Designing a minibinder against a Bacillaceae general stress protein

A tryptophan on a helix marks this site on the Bacillaceae general stress protein, alongside several strands and loops.

Target sequence: MIQQNIMKVLKAKQLGLFTTIREDFPHSCYMVFFFKGLTPYIATNKNSQKVDDIKNNPNVHILLGHDGDRIDDNFVEIFATAEIIENASSEEKVWDEELARWLEGPDDPNYVLIQMNPVKIGYVEKAGTEPKFITLT

Starting minibinder: MSLQEEFEILRKELMEAVGKLAPRVPPEKRVVLNEKQTYKEFLRAMRKALLNYGIDVGGFFQENGGPTEEELRVLRETIAVLRRMQ

Folding the sequences together gives this model.
């Protein structure tokens, strides 16, 4: 099942390419992603430029898996909308112990949690093969 | 090999990879990484250093506690990325 193959990549690879839209151009950096099912999360400094990008345009893209060194590498693309999670107004968003731990890891109050809500996920099992997609809308 | 022993190996590898890239960074933005830093000090320095190379590890690494297998796996991924920039 394609979703099981996607989940396998998400469990094995957490450092990926994160792309935001900044003044009508894509900007990319490597980020570490946390996953709950198919939902990616990041914890980053609220003053970073990527947080401003998301506020202006929530459309983001994530590339995970392919490292270019192995012939049988698979990869996942996630097309998503980003949501900044505000802890002060919602206990439900803070109650998740794992998410709270990621937010608190830097011991720095300037970190915020960002949830990505997937729209479409693409999976390539092997370089050069036809991509397969699931749509989550 | 224990998680702590593996961390000490990976810490040295990270320091070497960053050190080879450091001449590309203006001297005032260079971040010191060394073996004398405590775990917490090293993680903070590492986050700052990695930003010079477009890598934001965010809140992933826990300052209050020892290394986990998941953290070591991400550290290995990070070192691989840095080595490709050379």
């Amino acid at each position: 099942m394609i979703q099981q193959n996607i989940m396998k990549v998400l469990k094995a690879k957490q450092l990926g390419l994160f792309t935001t839209i900044r003044e009508d151009f894509p900007h990319s950096c490597y980020m570490v992603f946390f996953f709950k099912g198919l939902t990616p999360y990041i914890a980053t400094n609220k003053n970073s430029q990527k947080v401003d990008d998301i506020k202006n345009n929530p459309n983001v893209h994530i590339l995970l898996g392919h490292d270019g060194d192995r012939i049988d590498d698979n990869f996942v693309e996630i097309f998503a909308t980003a949501e900044i999670i505000e802890n002060a107004s919602s206990e439900e968003k803070v109650w998740d112990e794992e998410l709270a731990r990621w937010l608190e890891g830097p011991d720095d109050p300037n970190y915020v949690l960002i949830q990505m809500n997937p729209v479409k996920i693409g999976y390539v099992e092997k370089a050069g093969t036809e991509p397969k997609f699931i749509t989550l809308t | 090999m224990s998680l702590q022993e593996e961390f000490e190996i990976l810490r040295k590898e990270l320091m070497e990879a960053v050190g080879k890239l450091a001449p590309r960074v203006p001297p005032e933005k260079r971040v010191v990484l060394n073996e004398k830093q405590t775990y917490k000090e090293f993680l903070r320095a590492m986050r700052k250093a990695l930003l010079n190379y477009g890598i934001d590890v965010g809140g992933f690494f826990q300052e209050n506690g020892g290394p986990t297998e998941e953290e070591l796996r991400v550290l290995r991924e990070t070192i691989a990325v840095l080595r490709r920039m050379q």

The binder begins with a loop running along the target's Tyr30 strand and its third helix lying against target Gln14 and Leu15. All structures and effects here are computed, from comparisons of modelled interfaces, and none is measured. Each candidate mutates the parent sequence, meaning the best binder so far.

1. What does Glu28Asp + Gly58Phe do, with both mutations in binder loops? Prediction: This candidate is expected to be a stronger binder and becomes the parent sequence. Position 28 has no steady target contact either way. Gly58 only grazed the target, whereas Phe58 packs against target Thr44, Asn45, Asp108, Asn110 and Tyr111. Filling that space probably outweighs lost contacts, including binder Gly59's backbone hydrogen bond to target Ala43, though neither mutation is tested alone.

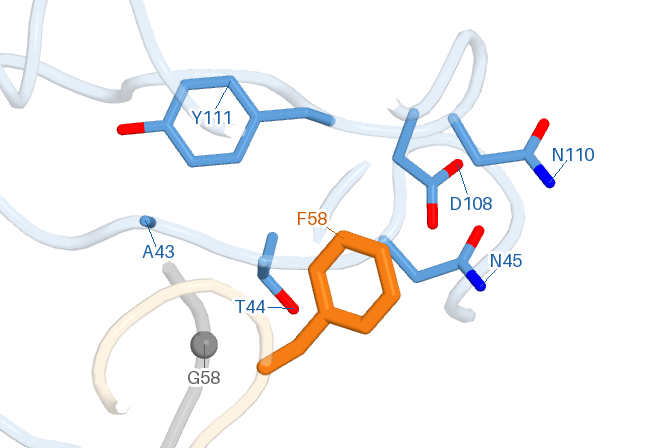
Gly58Phe near target Thr44, Asn45 and Tyr111, with the old side chain gray, the new one orange and target residues blue. Dashes in these pictures mark polar contacts in a single prediction; only those that persist from model to model count as bonds in the text.

2. How does Asp56Gly + Glu77Phe fare? Prediction: It scores far below the parent sequence, with no reliable pose. In the binder loop, Asp56 forms a salt bridge with target Lys50 and hydrogen bonds with Thr44 and the Tyr30 backbone. On helix 3, Glu77 hydrogen-bonds to the backbone of target Gln14 and Leu15. Neither replacement side chain can make such bonds, so either could be responsible.

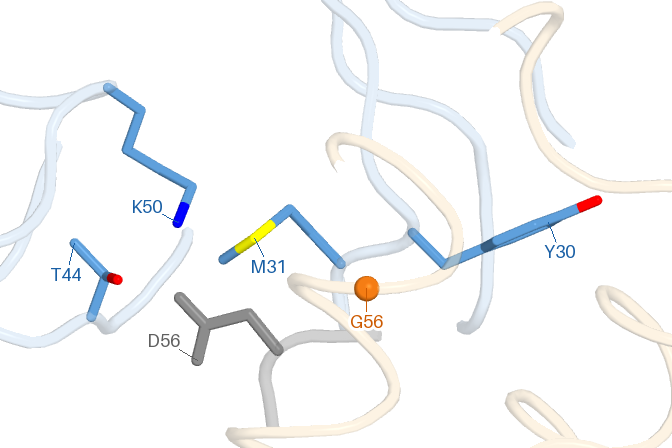
Asp56Gly overlaid on the parent pose, with target Tyr30, Met31, Thr44 and Lys50.

3. What follows from Ile55Tyr + Phe58Trp in the binder loop? Prediction: Much weaker binding is expected, and the model finds no convincing placement. Ile55 rested against target Tyr30, and Phe58 occupied the space by target Thr44 and Tyr111. The larger side chains may crowd these spots.

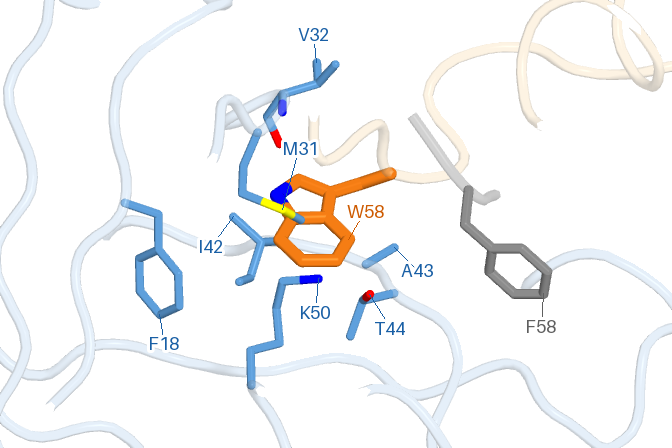
Phe58Trp overlaid on the parent pose, with target Met31, Ala43, Thr44 and Lys50.

4. How does Phe60Tyr + Val81Asp compare? Prediction: The candidate is predicted to bind far more weakly, and its pose is uncertain. The loop's Phe60 packed on target Val32 and Trp102, and helix 3's Val81 on target Leu15 and Tyr30. Adding a hydroxyl and a charge to these greasy patches plausibly makes them costly to bury.

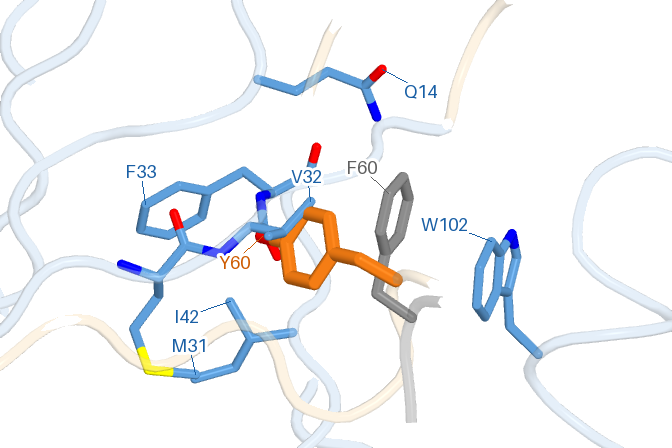
Phe60Tyr overlaid on the parent pose, with target Gln14, Val32 and Trp102.

5. What happens with Phe58Gly + Glu77Gln? Prediction: This pair scores far below the parent sequence. Glycine gives up the ring's packing, although binder Gly59 regains its bond to target Ala43. Gln77 still bonds to the target backbone, at Ala12 and Leu15, but binder Glu70 loses target Gln14. The result fits a valuable Phe58 without separating the two mutations.

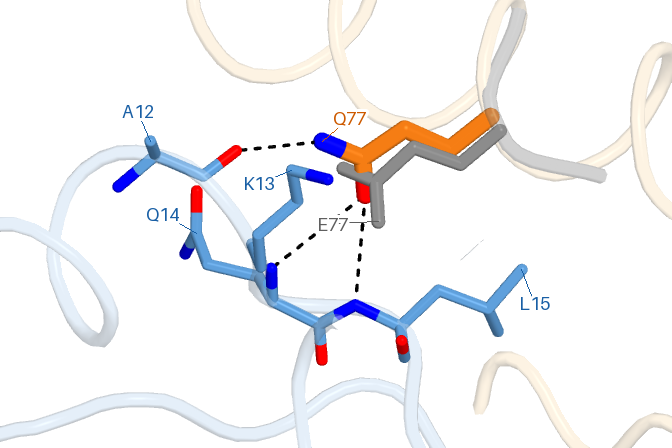
Glu77Gln with target Ala12, Lys13, Gln14 and Leu15.

6. What comes of Gly54Asp + Gly59Pro in the binder loop? Prediction: A weaker binder is expected. Asp54 keeps the backbone bond to target Tyr30 and adds packing on Cys29, while Pro59 settles against target Ala43 and Pro106. However, binder Phe58 loses target Asn110, and binder Val81 loses Leu15. The loop may need glycine's flexibility more than extra contacts.

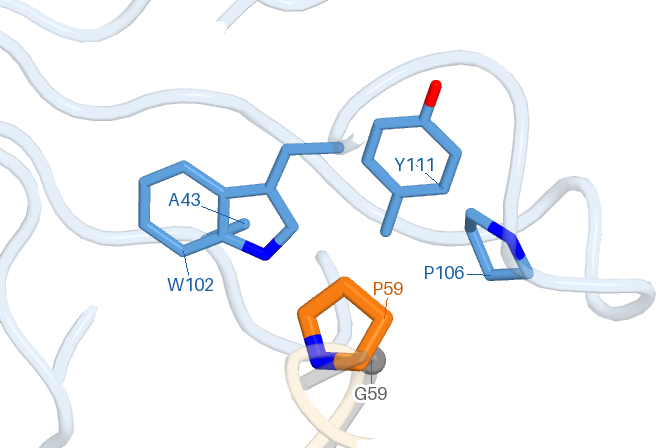
Gly59Pro with target Ala43, Trp102, Pro106 and Tyr111.

7. How does helix 3 respond to Glu77Lys + Arg84Asn? Prediction: The candidate is predicted to bind more weakly. Lys77 touches target Leu15 and Asp67, but it cannot accept hydrogen bonds from the backbone as glutamate can. The shorter Asn84 drops arginine's packing and hydrogen bond at target Asp67. Both losses may contribute.

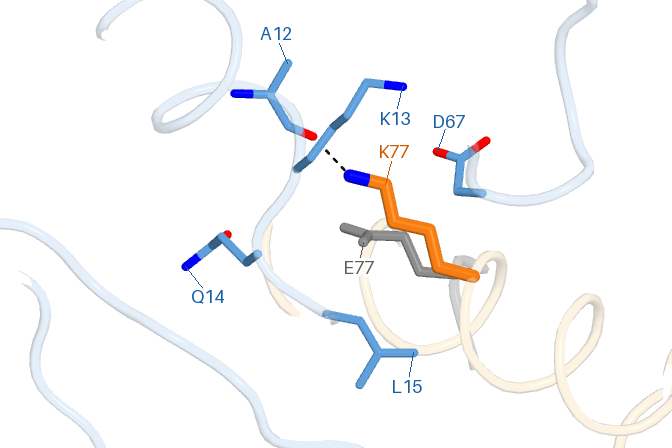
Glu77Lys with target Lys13, Gln14, Leu15 and Asp67.

8. Where does Asp56Glu + Phe58Gln leave the design? Prediction: It scores far below the parent sequence, and no trustworthy pose emerges. Glutamate keeps the charge but may be too long to engage target Thr44 and Lys50 as aspartate does. Glutamine also removes the ring beside target Tyr111, which could suffice to explain the result.

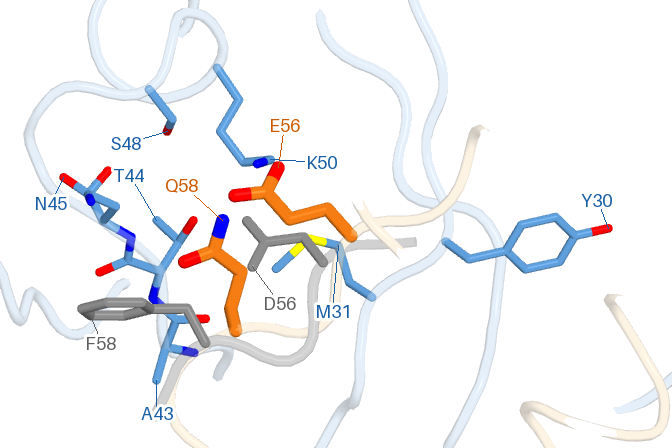
Phe58Gln + Asp56Glu overlaid on the parent pose, with target Tyr30, Thr44, Asn45 and Lys50.

9. What is the effect of Asp56Asn + Arg73Glu? Prediction: Binding is expected to be much weaker, with the placement unresolved. Asparagine keeps aspartate's size but lacks the charge that pairs with target Lys50. On helix 3, Glu73 reverses the charge of a residue that hydrogen-bonded to target Gln14. The salt bridge may matter, but its role is not isolated.

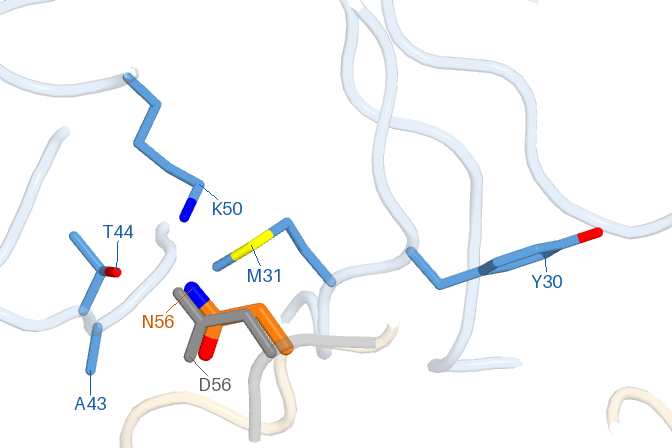
Asp56Asn overlaid on the parent pose, with target Tyr30, Thr44 and Lys50.

10. What does Ala22Pro + Thr78Ile bring? Prediction: This candidate is predicted to bind more tightly and becomes the parent sequence. Loop position 22 makes no lasting target contact before or after. On helix 3, Thr78 only brushed target Leu15, whereas Ile78 packs against it. That nonpolar match is the likelier cause, though proline might stiffen the binder. Binder Arg73 loses its bond to target Gln14, suggesting that bond is dispensable.

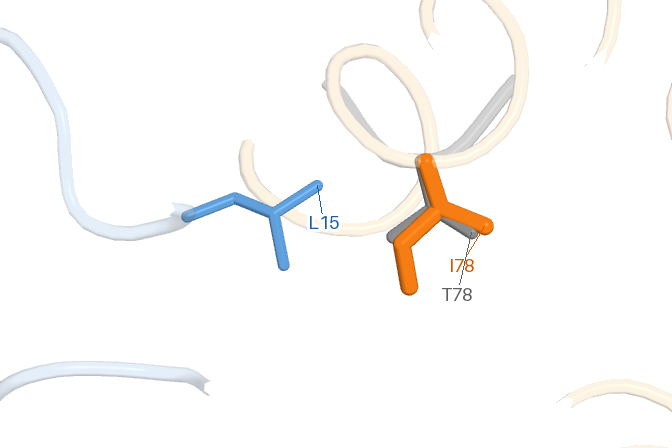
Thr78Ile with target Leu15.

11. How does Glu77Phe + Ile78Tyr work out on helix 3? Prediction: It scores far below the new parent sequence. Both rings pack on target Leu15, with Phe77 also reaching target Asp67 and Tyr78 reaching Tyr30. Yet the hydrogen bonds from position 77 vanish, and binder Glu70 and Val74 lose target Gln14. Bulk seems a poor substitute for these interactions.

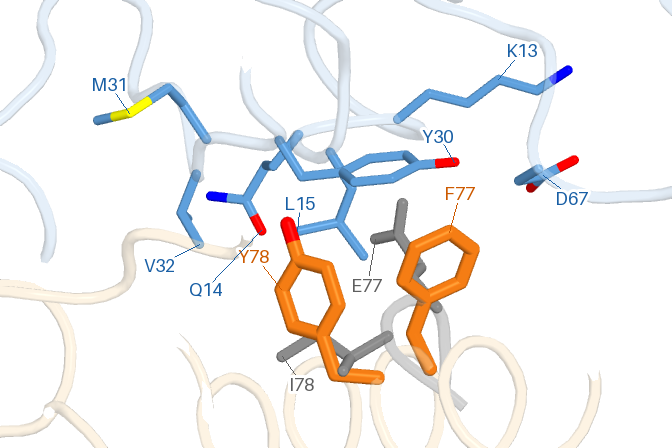
Glu77Phe + Ile78Tyr with target Gln14, Leu15, Tyr30 and Asp67.

12. What about Gly59Gln + Glu71Tyr? Prediction: Expect a weaker binder. Like the glycine before it, Gln59 hardly meets the target. On helix 3, Tyr71 gives up glutamate's salt bridge with target Arg101, although binder Glu70 takes up that pairing. Binder Phe58 loses target Asp108 and Asn110, and binder Phe60 loses its backbone bond to Arg101, so a disturbed loop may be the cost.

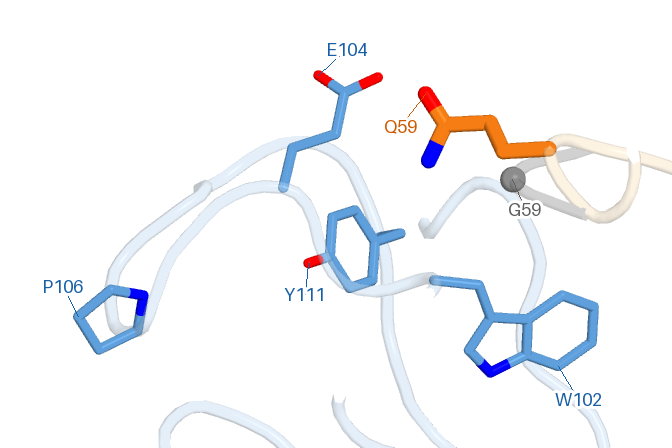
Gly59Gln with target Trp102, Pro106 and Tyr111.

13. How does the loop take Phe58Asn + Phe60Val? Prediction: The candidate is predicted to bind much more weakly. Asn58 retains only target Thr44. Val60 still packs on target Val32 and Trp102, but loses Phe34 and the backbone bond to Arg101. The smaller side chains probably leave both spaces underfilled.

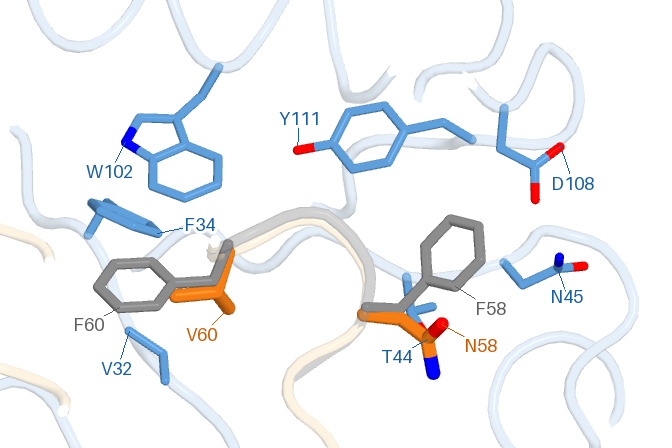
Phe58Asn + Phe60Val with target Val32, Phe34, Thr44, Trp102 and Tyr111.

14. What results from Phe58Ile + Val74Leu? Prediction: The pair scores far below the parent sequence, and the pose shifts. Ile58 leaves the ring's site for target Leu99. On helix 3, Leu74 keeps target Val32 but trades Gln14 for Leu15, while binder Phe60 loses target Trp102. Both mutations stay hydrophobic, which suggests that shape matters too.

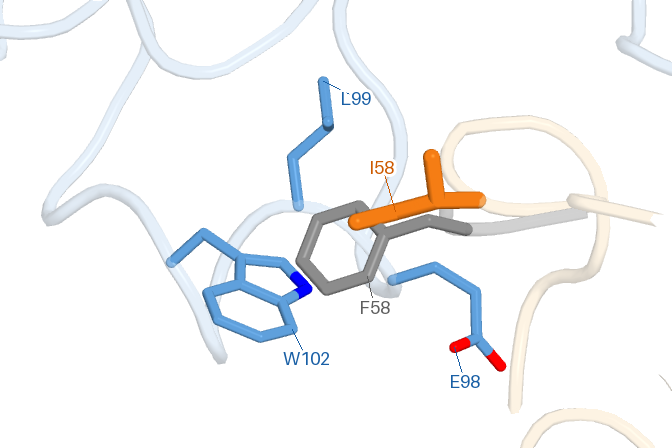
Phe58Ile with the old binder overlaid on the new pose, near target Glu98, Leu99 and Trp102.

15. What changes with Glu70Ser + Glu77Val on helix 3? Prediction: A far weaker binder is expected. Ser70 hydrogen-bonds to target Glu98, abandoning glutamate's contacts with Gln14 and Phe34. Val77 still touches target Leu15, but its side chain cannot bond to the backbone. Together they appear to loosen the helix's polar hold around target Gln14.

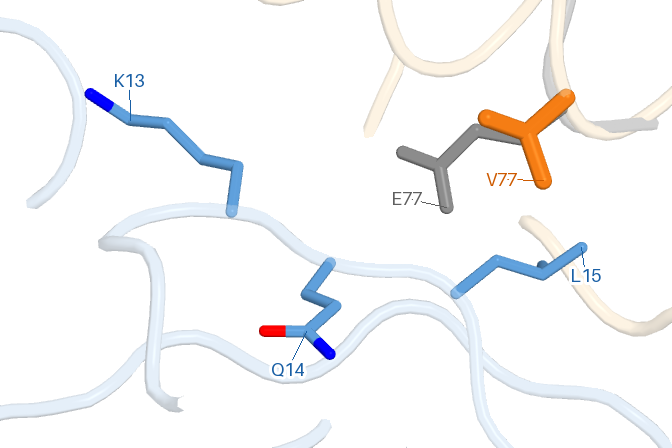
Glu77Val with target Lys13, Gln14 and Leu15.

16. How does Phe58Thr + Ile78Phe rank? Prediction: It is predicted to bind far more weakly. Thr58 keeps target Thr44 and Tyr111 but loses Asn45, Asp108 and Asn110. Phe78, despite its size, only skims target Leu15, where isoleucine packed. Poorer fit at either position could account for this.

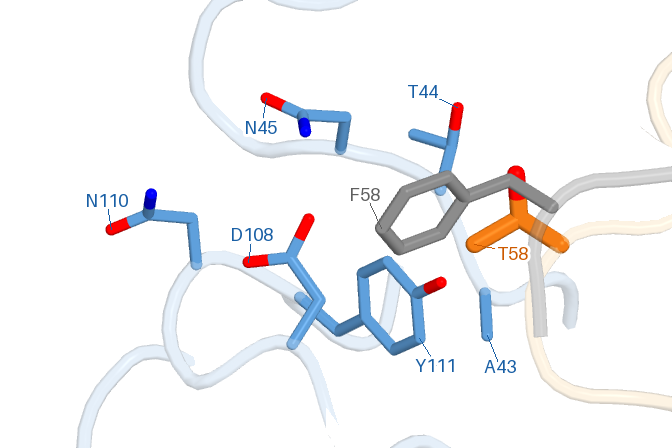
Phe58Thr with target Thr44, Asn45, Asp108, Asn110 and Tyr111.

17. What does Glu77Tyr + Arg84Pro do on helix 3? Prediction: This candidate scores far below the parent sequence. Tyr77 packs on target Leu15 without glutamate's backbone bonds. Pro84 loses arginine's hold on target Asp67 and may also distort the end of the helix.

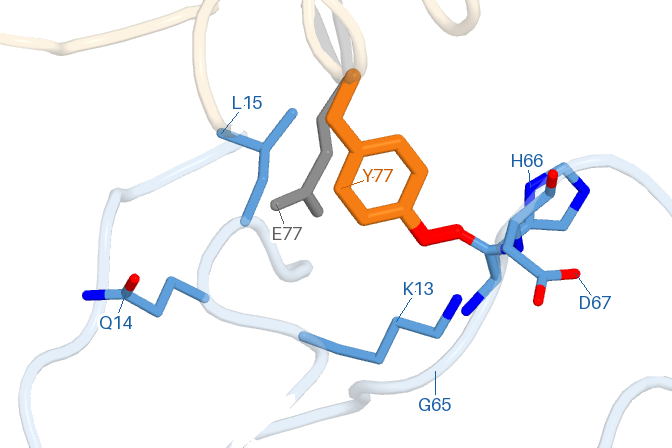
Glu77Tyr with target Lys13, Gln14, Leu15 and Asp67.

The best design overall is candidate 10, carrying Glu28Asp + Gly58Phe + Ala22Pro + Thr78Ile. It is predicted to bind much more tightly than the starting design, with a confidently modelled interface.

Final sequence: MSLQEEFEILRKELMEAVGKLPPRVPPDKRVVLNEKQTYKEFLRAMRKALLNYGIDVFGFFQENGGPTEEELRVLREIIAVLRRMQ

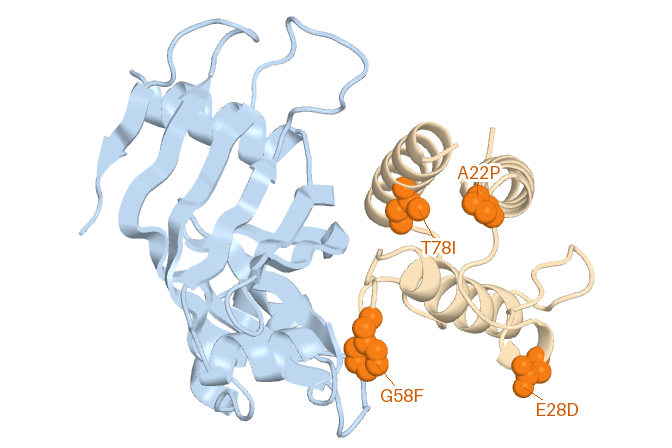
The final complex, with the target pale blue, the binder pale orange and side chains that differ from the start as orange spheres.

What does this target want from a binder? Because mutations came in pairs, each positional preference is an inference. In the binder loop, the predictions favor backbone pairing from Gly54 and Asp56 to target Tyr30, with a short acidic side chain at 56 for target Thr44 and Lys50. They favor phenylalanine at 58, between target Thr44 and Tyr111, and at 60, against target Val32, Phe34 and Trp102, with glycine between them.

On helix 3, they favor aliphatic Val74, Ile78 and Val81 over the target's Val32, Leu15 and Tyr30 patch. Polar partners complete the interface: binder Glu70 for target Gln14, Glu71 for Arg101, Glu77 for the Gln14 and Leu15 backbone, and Arg84 for Asp67. The predictions argue against replacing Asp56, Phe58 or Glu77, putting aromatic rings at 78, adding polarity to the hydrophobic patches, or gaining packing at the expense of hydrogen bonds to the target backbone.